# Side-chain replacements in a minibinder against a DUF4468 protein

The starting design was a 66-residue minibinder directed at a DUF4468 domain-containing protein from Bacteroidota. All structures and binding changes described here were predicted by computer, and none was measured.

Target sequence: MKKYIQALLFCSLMVFASDCFSQTTTATAEDVPKKKNETKITEVITTDSLSASELLQRAVNWVKKESTIYGKSSGVTTGSKAECTAIFPVKPKELNPEVDYTGKISMHIAIECKDNRFKYTISQIKHISTSGKTSAGSIDNKVPDCGSMIMGDLVWKKLKGEALRGAGKVVEDLKEGMKKDSKDVEKEEW

Starting binder: GRQYVEITQRASLEAALSAIHIARDSLDDPSIDVEIDEDGRVTMRVESEDIDEEFVERLRAALAAN

A model of the two together, with the target as the first chain:
Amino acid sequence: MKKYIQALLFCSLMVFASDCFSQTTTATAEDVPKKKNETKITEVITTDSLSASELLQRAVNWVKKESTIYGKSSGVTTGSKAECTAIFPVKPKELNPEVDYTGKISMHIAIECKDNRFKYTISQIKHISTSGKTSAGSIDNKVPDCGSMIMGDLVWKKLKGEALRGAGKVVEDLKEGMKKDSKDVEKEEW
Amino acid sequence: GRQYVEITQRASLEAALSAIHIARDSLDDPSIDVEIDEDGRVTMRVESEDIDEEFVERLRAALAAN
Repeated sequence: MKKYIQALLFCSLMVFASDCFSQTTTATAEDVPKKKNETKITEVITTDSLSASELLQRAVNWVKKESTIYGKSSGVTTGSKAECTAIFPVKPKELNPEVDYTGKISMHIAIECKDNRFKYTISQIKHISTSGKTSAGSIDNKVPDCGSMIMGDLVWKKLKGEALRGAGKVVEDLKEGMKKDSKDVEKEEW
Repeated sequence: GRQYVEITQRASLEAALSAIHIARDSLDDPSIDVEIDEDGRVTMRVESEDIDEEFVERLRAALAAN
């Protein structure tokens, strides 16, 4: 059994190893440790000649800086890591005028810094309604927390799409913020 | 049982987010992990019960979109 699994993975790599455009590996869950049902996005970004401490200060400055499109919760900084929660207002009235899903989409952002590189992780993406009665909860939920009778599949699908587009905006902003010298941001604070 | 698929290819962040959306919409109770390396290659790892070849092809198509 282990021999056949290794042979399948080896053959798959040999078939796809000659091309940098795509590689696909499939295995049964019995050979993979069980994971929580979750959505997680991670990227390592290389920088030119920037120390871990400078990158961390840029991350801290970015975490503290307000965006015009979304809010950020108070960040936490520990060692080489900065964290915050991004909060997007949402008003999906047009999908079901009889039910008010107005609220926020939140997501957790963690930024880890090393010499000449940083890594972000986005996780815990969820919808929380202002009313508290129409919250979908985590995008990892197949059935929204408020129930499928209150939030139909089309609304839930749209909210998940909006949440993921929000994640994209956060990544764009973070990458741009990490290019800004830590001293320049201090000048903006007056 | 639950199956695992790992797809590695060049893709934009927007394409990766679109692929996540497809997976969350199409699968029952999936676990999704997306890693983007310094060379612009996306590794998308999906664990779920309902993975078939058609779904994998949809993910590859979504990742290939600009």

The binder paired with the target along two strands. Its first strand and the adjoining loop made backbone hydrogen bonds with target residues F21 to A29, while its second strand ran beside target E38 to V44. The binder's first helix laid L13, L17, I20 and H21 against a surface that included target I41, L164 and V171. Near the end of that helix, binder R24 and D25 formed salt bridges with target D140 and K157, respectively.

Each variant was built on the current lead, the best design up to that point, and compared with it.

## E47L

The predicted affinity conferred by E47L exceeded that of the starting design. On the binder's third strand, E47 had only grazed target A29 and P33 to K35, whereas leucine settled against target V32. Elsewhere, binder V5 gained contact with target T26 and binder D25 formed a salt bridge with target K160, although binder D33 lost its bridge to target K35.

A nonpolar side chain plausibly suited the neighboring valine better than a carboxylate, which is costly to pull out of water. This variant became the current lead.

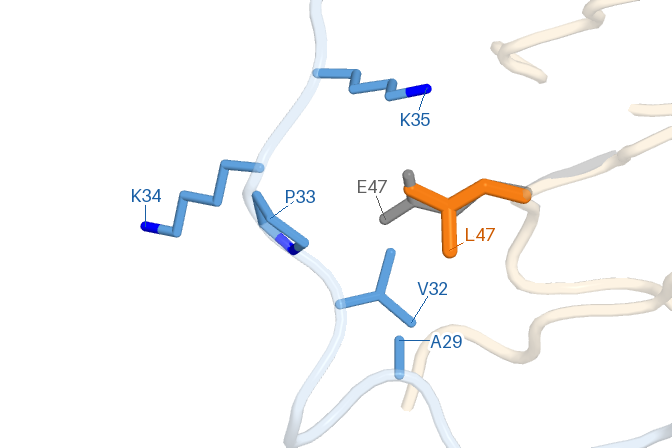
E47L is shown with target A29, V32, P33, K34 and K35, with the old side chain in gray, the new one in orange and target residues in blue. In every panel, a dashed line is a polar contact in that particular model; the text follows the consensus of the predictions, so the two can differ.

## H21Y

Relative to the current lead, H21Y weakened the predicted association with the target. Binder H21, in the first helix, had rested against target K157, K160, G161 and L164 while hydrogen bonding to the backbone of K157 and G161. Tyrosine touched the same residues but made neither bond, and the salt bridge from binder D25 to target K160 also disappeared.

Histidine's compact ring, with its nitrogens close to the target helix, probably offered a polar fit that tyrosine's distant hydroxyl could not reproduce. H21 was retained.

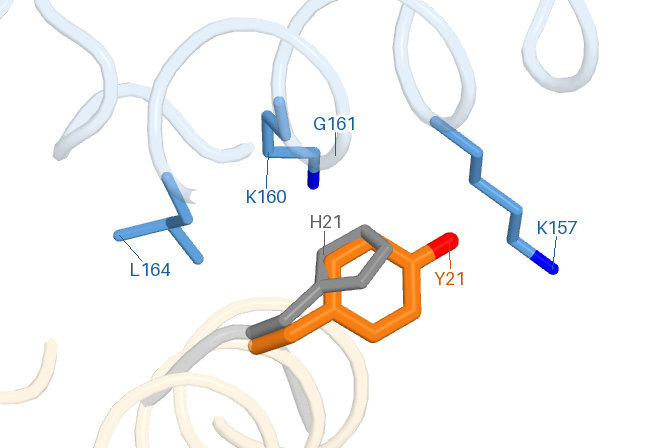
H21Y is shown with target K157, K160, G161 and L164.

## Y4Q

With Y4Q engineered into the binder, the target was predicted to find it an essentially unchanged partner. Glutamine gave up the tyrosine's contact with target V32 but preserved the first strand's backbone hydrogen bond to target A27. The main chain apparently did the useful work here, and the current lead stayed in place.

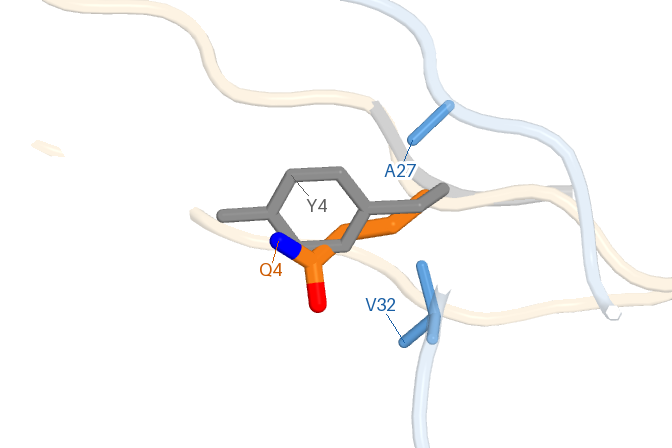
Y4Q is shown with target A27 and V32.

## Q9I and H21S

The computed affinity conferred by Q9I and H21S trailed far behind that of the current lead. Binder Q9, on the first strand, had lain against target S22, and binder H21 had supplied packing and hydrogen bonds along the target helix. The variant could not be placed reliably, so its contacts were unknown.

Serine is probably too short to fill the histidine's space, but isoleucine at position 9 could also have been responsible. Neither replacement was kept.

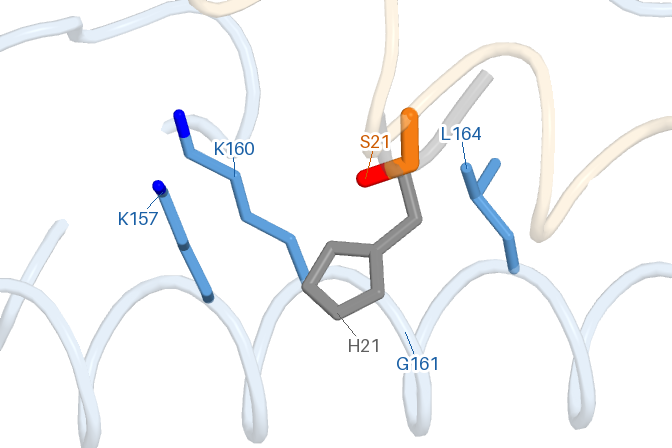
H21S is shown with target K157, K160, G161 and L164.

## E38P

E38P strengthened the modelled association relative to the current lead. In the loop after the binder's second strand, E38 had hydrogen bonded to target T46. Proline traded that bond for close contact with target V44 and T46.

Its ring offers a nonpolar surface and restricts the backbone, so it may have both fitted these residues and steadied the loop. An exposed hydrogen bond, competing with water, may have been little to give up. E38P joined the current lead.

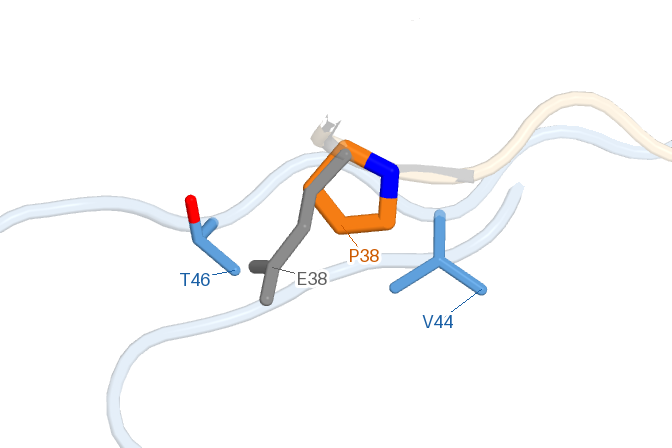
E38P is shown with target V44 and T46.

## R2L, P30W and S31E

Once R2L, P30W and S31E were built in, the target was expected to find the binder a far looser partner. Binder R2 had paired through its backbone with target A29, binder P30 had brushed target N37 and E38, and binder S31 had hydrogen bonded to the backbone of target K36.

No dependable arrangement emerged for this variant. A bulky tryptophan in place of proline might have disturbed the loop leading into the second strand, but the three effects could not be separated. All three replacements were discarded.

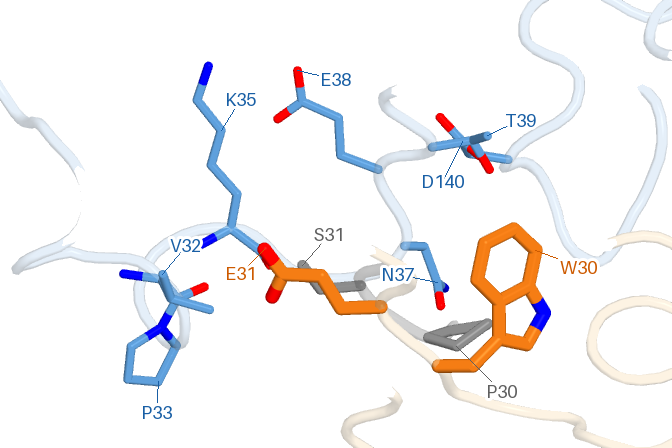
P30W and S31E are shown with target V32, P33, K35, N37, E38, T39 and D140.

## V5T and Q9Y

The predicted affinity conferred by V5T and Q9Y fell far short of the current lead's. Both positions lie on the binder's first strand, where V5 had leaned on target T26 and Q9 had touched and hydrogen bonded to target S22. The variant's position on the target was too uncertain to interpret.

Threonine adds a hydroxyl to a nonpolar contact, and tyrosine adds bulk. This variant and the one containing Q9I both fared badly, which casts suspicion on position 9, though neither isolated it. The current lead was kept.

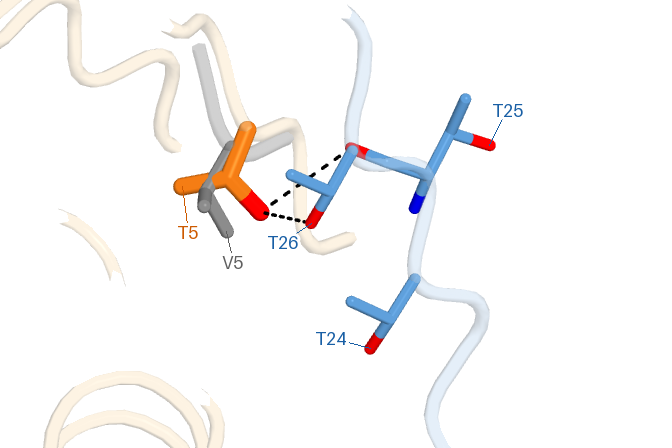
V5T is shown with target T24, T25 and T26.

## I36N

Compared with the current lead, I36N greatly weakened the predicted association. Binder I36, on the second strand, had made backbone hydrogen bonds with target T42 and V44, with its side chain against target E43. With asparagine, no trustworthy complex was obtained.

Isoleucine is branched near the backbone and favors strands, whereas asparagine is polar and often prefers turns. The replacement may therefore have undermined the strand pairing as well as the packing, and it was dropped.

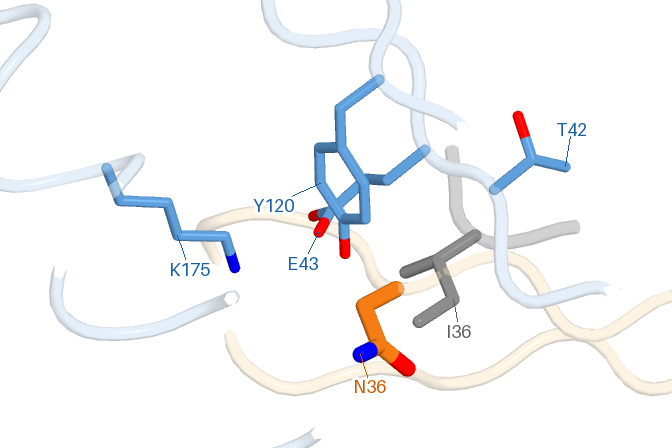
I36N is shown with target T42, E43, Y120 and K175.

## Y4V and D25N

With Y4V and D25N in the binder, the target was predicted to find it a tighter partner. Binder V4 maintained the backbone bond to target A27. In the first helix, binder N25 still lay against target K157, but a hydrogen bond to target K160 replaced the aspartate's salt bridges to both lysines. Binder I7 and I20 gained contacts with target T24 and T39, respectively.

Valine's preference for strands may have helped, and the salt bridges were evidently dispensable in this combination. Neither replacement could be credited alone, and both were carried forward.

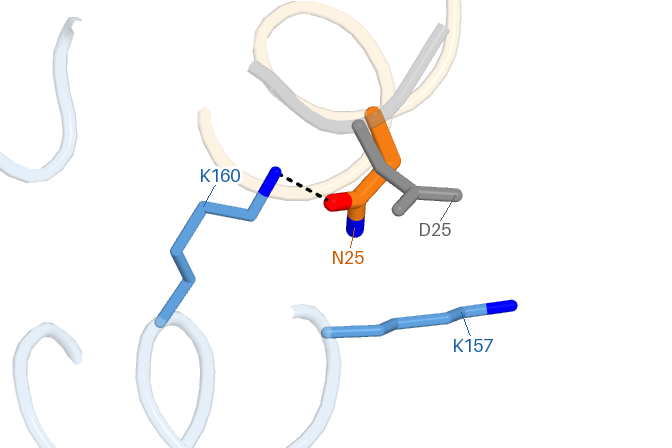
D25N is shown with target K157 and K160.

## H21E and S31D

The modelled affinity conferred by H21E and S31D was far below that of the current lead. Binder E21 still touched target G161 and L164 but lost the histidine's hydrogen bonds and its contact with target K157 and K160. Binder D31, unlike the loosely placed serine, hydrogen bonded to the backbone of target K35, N37 and E38.

A carboxylate cannot donate hydrogen bonds to backbone carbonyls as histidine can. Damage at position 21 would agree with the H21Y result, although S31D may have contributed despite its new bonds. The pair was set aside.

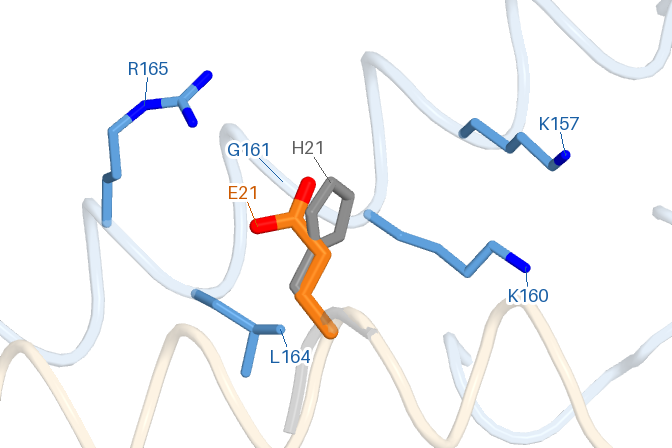
H21E is shown with target K157, K160, G161, L164 and R165.

## I20M, R24E and L47V

Together, I20M, R24E and L47V strengthened the computed association relative to the current lead. Binder M20 kept the isoleucine's contacts with target I41 and L164 but no longer reached T39. Binder E24 lay against target I139 and D140, giving up the arginine's salt bridge and side-chain hydrogen bonds and placing two negative charges close together. Binder V47 made no lasting contact, though L47 had by then only skimmed target A29.

The local contacts did not explain the gain. It may have come from the nearby binder loop, where D29 formed a backbone hydrogen bond with target D140 and P30 settled against the same residue. All three replacements entered the current lead, with their individual effects unresolved.

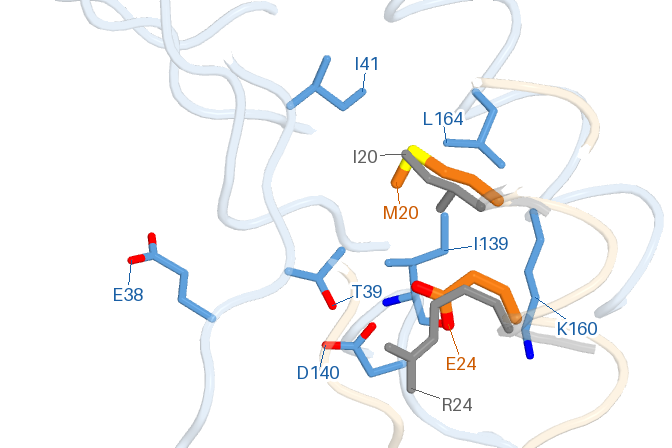
R24E and I20M are shown with target E38, T39, I41, I139, D140, K160 and L164.

## E14L, L17E and S26A

Given E14L, L17E and S26A, the binder was expected to be a much looser partner for the target. All three lie in its first helix. Binder E14 had made no persistent contact, L17 had lightly touched target I41, L164 and G168, and S26 had hydrogen bonded through its backbone to target K142.

The variant had no well-defined placement. A charge at position 17, facing a largely nonpolar patch, is a plausible but unproven cause. None of these replacements was adopted.

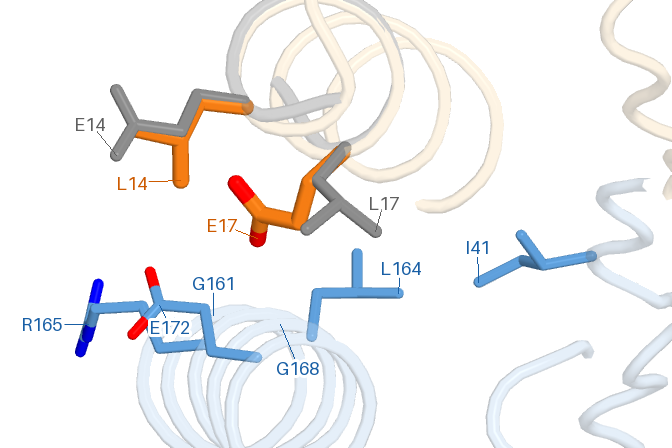
L17E and E14L are shown with the variant laid onto the earlier design's pose, beside target I41, G161, L164, R165, G168 and E172.

## D33N

The predicted affinity conferred by D33N roughly equalled that of the current lead. On the binder's second strand, aspartate and asparagine both rested against target K40, suggesting that the negative charge added little. A new backbone hydrogen bond from binder P30 to target T39 brought no clear benefit, and D33 stayed.

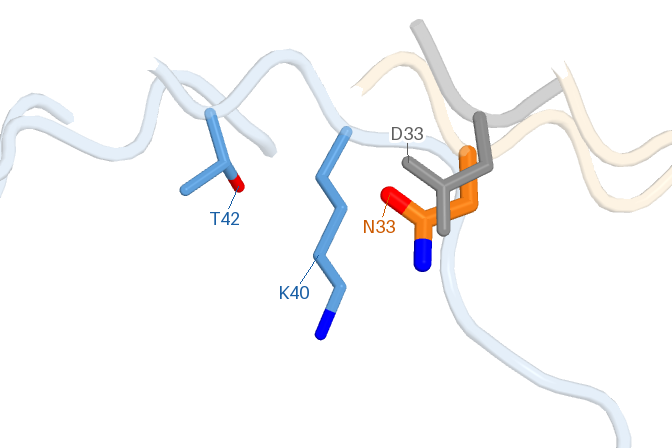
D33N is shown with target K40 and T42.

## V4F

V4F did not appreciably alter the modelled association relative to the current lead. Binder F4 preserved the backbone bond with target A27 and added side-chain contact with it. As with Y4Q, the strand pairing seemed to matter more than the side chain it carried. V4 remained.

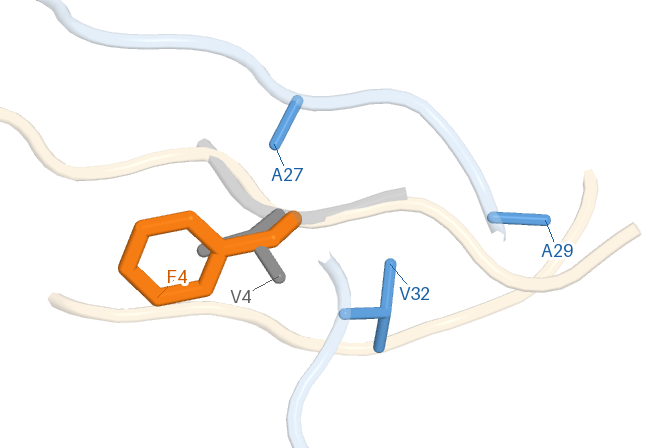
V4F is shown with target A27, A29 and V32.

## N25Q

With N25Q engineered in, the target was predicted to find the binder a far looser partner. Binder N25 had simply rested against target K157, and glutamine added hydrogen bonds to that residue. Binder E24 also gained a salt bridge with target K160. However, binder H21 lost its bonds to the backbone of target K157 and G161, along with its contact with K160.

The longer side chain, one helical turn from H21, may have competed for target K157 and dislodged the histidine. N25 was kept.

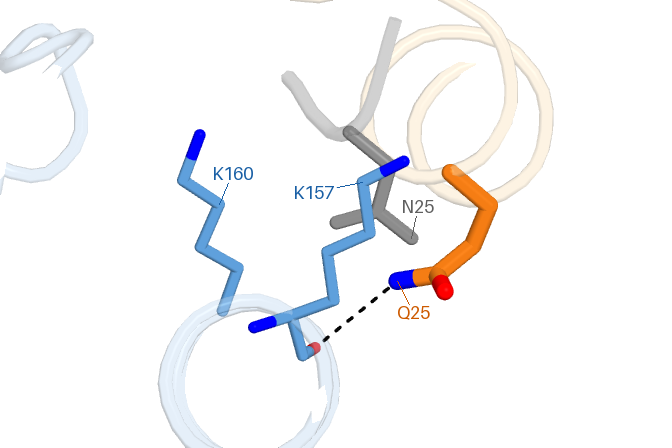
N25Q is shown with target K157 and K160.

## T8I, E24H and D28E

The computed affinity conferred by T8I, E24H and D28E trailed that of the current lead. Binder I8 kept the backbone bond to target Q23, and binder E28 kept the contact with target K142. Binder H24 removed the like-charge pairing with target D140 and hydrogen bonded to target T39 and the backbone of I139.

Meanwhile, binder D29 and P30 lost their hold on target D140, and binder S31 left target N37. These losses may have outweighed the gains, though no single replacement could be blamed. The variant was not carried forward.

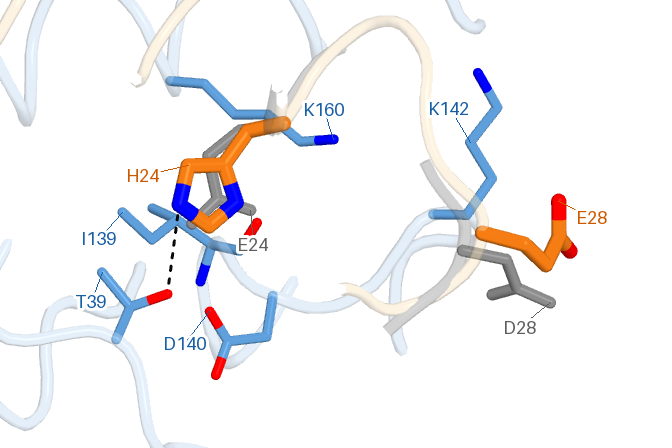
E24H and D28E are shown with target T39, I139, D140, K142 and K160.

## The final design

The best design overall carried Y4V, I20M, R24E, D25N, E38P and E47V, the last reached by way of leucine. It was predicted to bind far better than the starting design, with a confidently modelled interface.

Final binder: GRQVVEITQRASLEAALSAMHIAENSLDDPSIDVEIDPDGRVTMRVVSEDIDEEFVERLRAALAAN

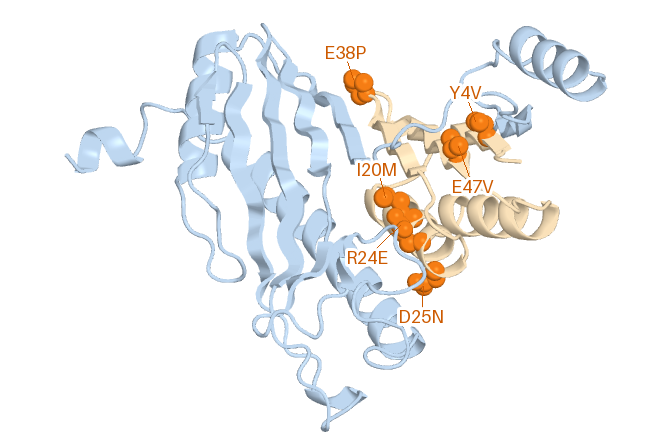
The final complex is shown with the target in pale blue, the binder in pale orange and the side chains that differ from the start as orange spheres.

## What this target wants from a binder

The predictions favor backbone pairing along two target strands, with binder positions 2 to 8 beside target Q23 to A29 and positions 32 to 36 beside target K40 to V44. Within that framework they prefer isoleucine to asparagine at binder position 36, and proline to glutamate at 38, against target V44 and T46. Binder position 4 accepted varied side chains, position 33 did not need its charge, and nonpolar residues served at 47.

On the binder helix, the favored pattern is nonpolar residues at 13, 17 and 20, facing target V171, L164 and I41, with histidine at 21 bonded to the backbone of target K157 and G161. Position 25 suits asparagine far better than glutamine. Glutamate at 24 and the loop contacts with target D140 belong to the best design, although their separate value is unknown.

The predictions argue against replacing binder H21 or crowding it from position 25 and, more tentatively, against altering Q9 or putting a charge at 17. They give little reason to pursue extra salt bridges or hydrogen bonds at the expense of the existing fit.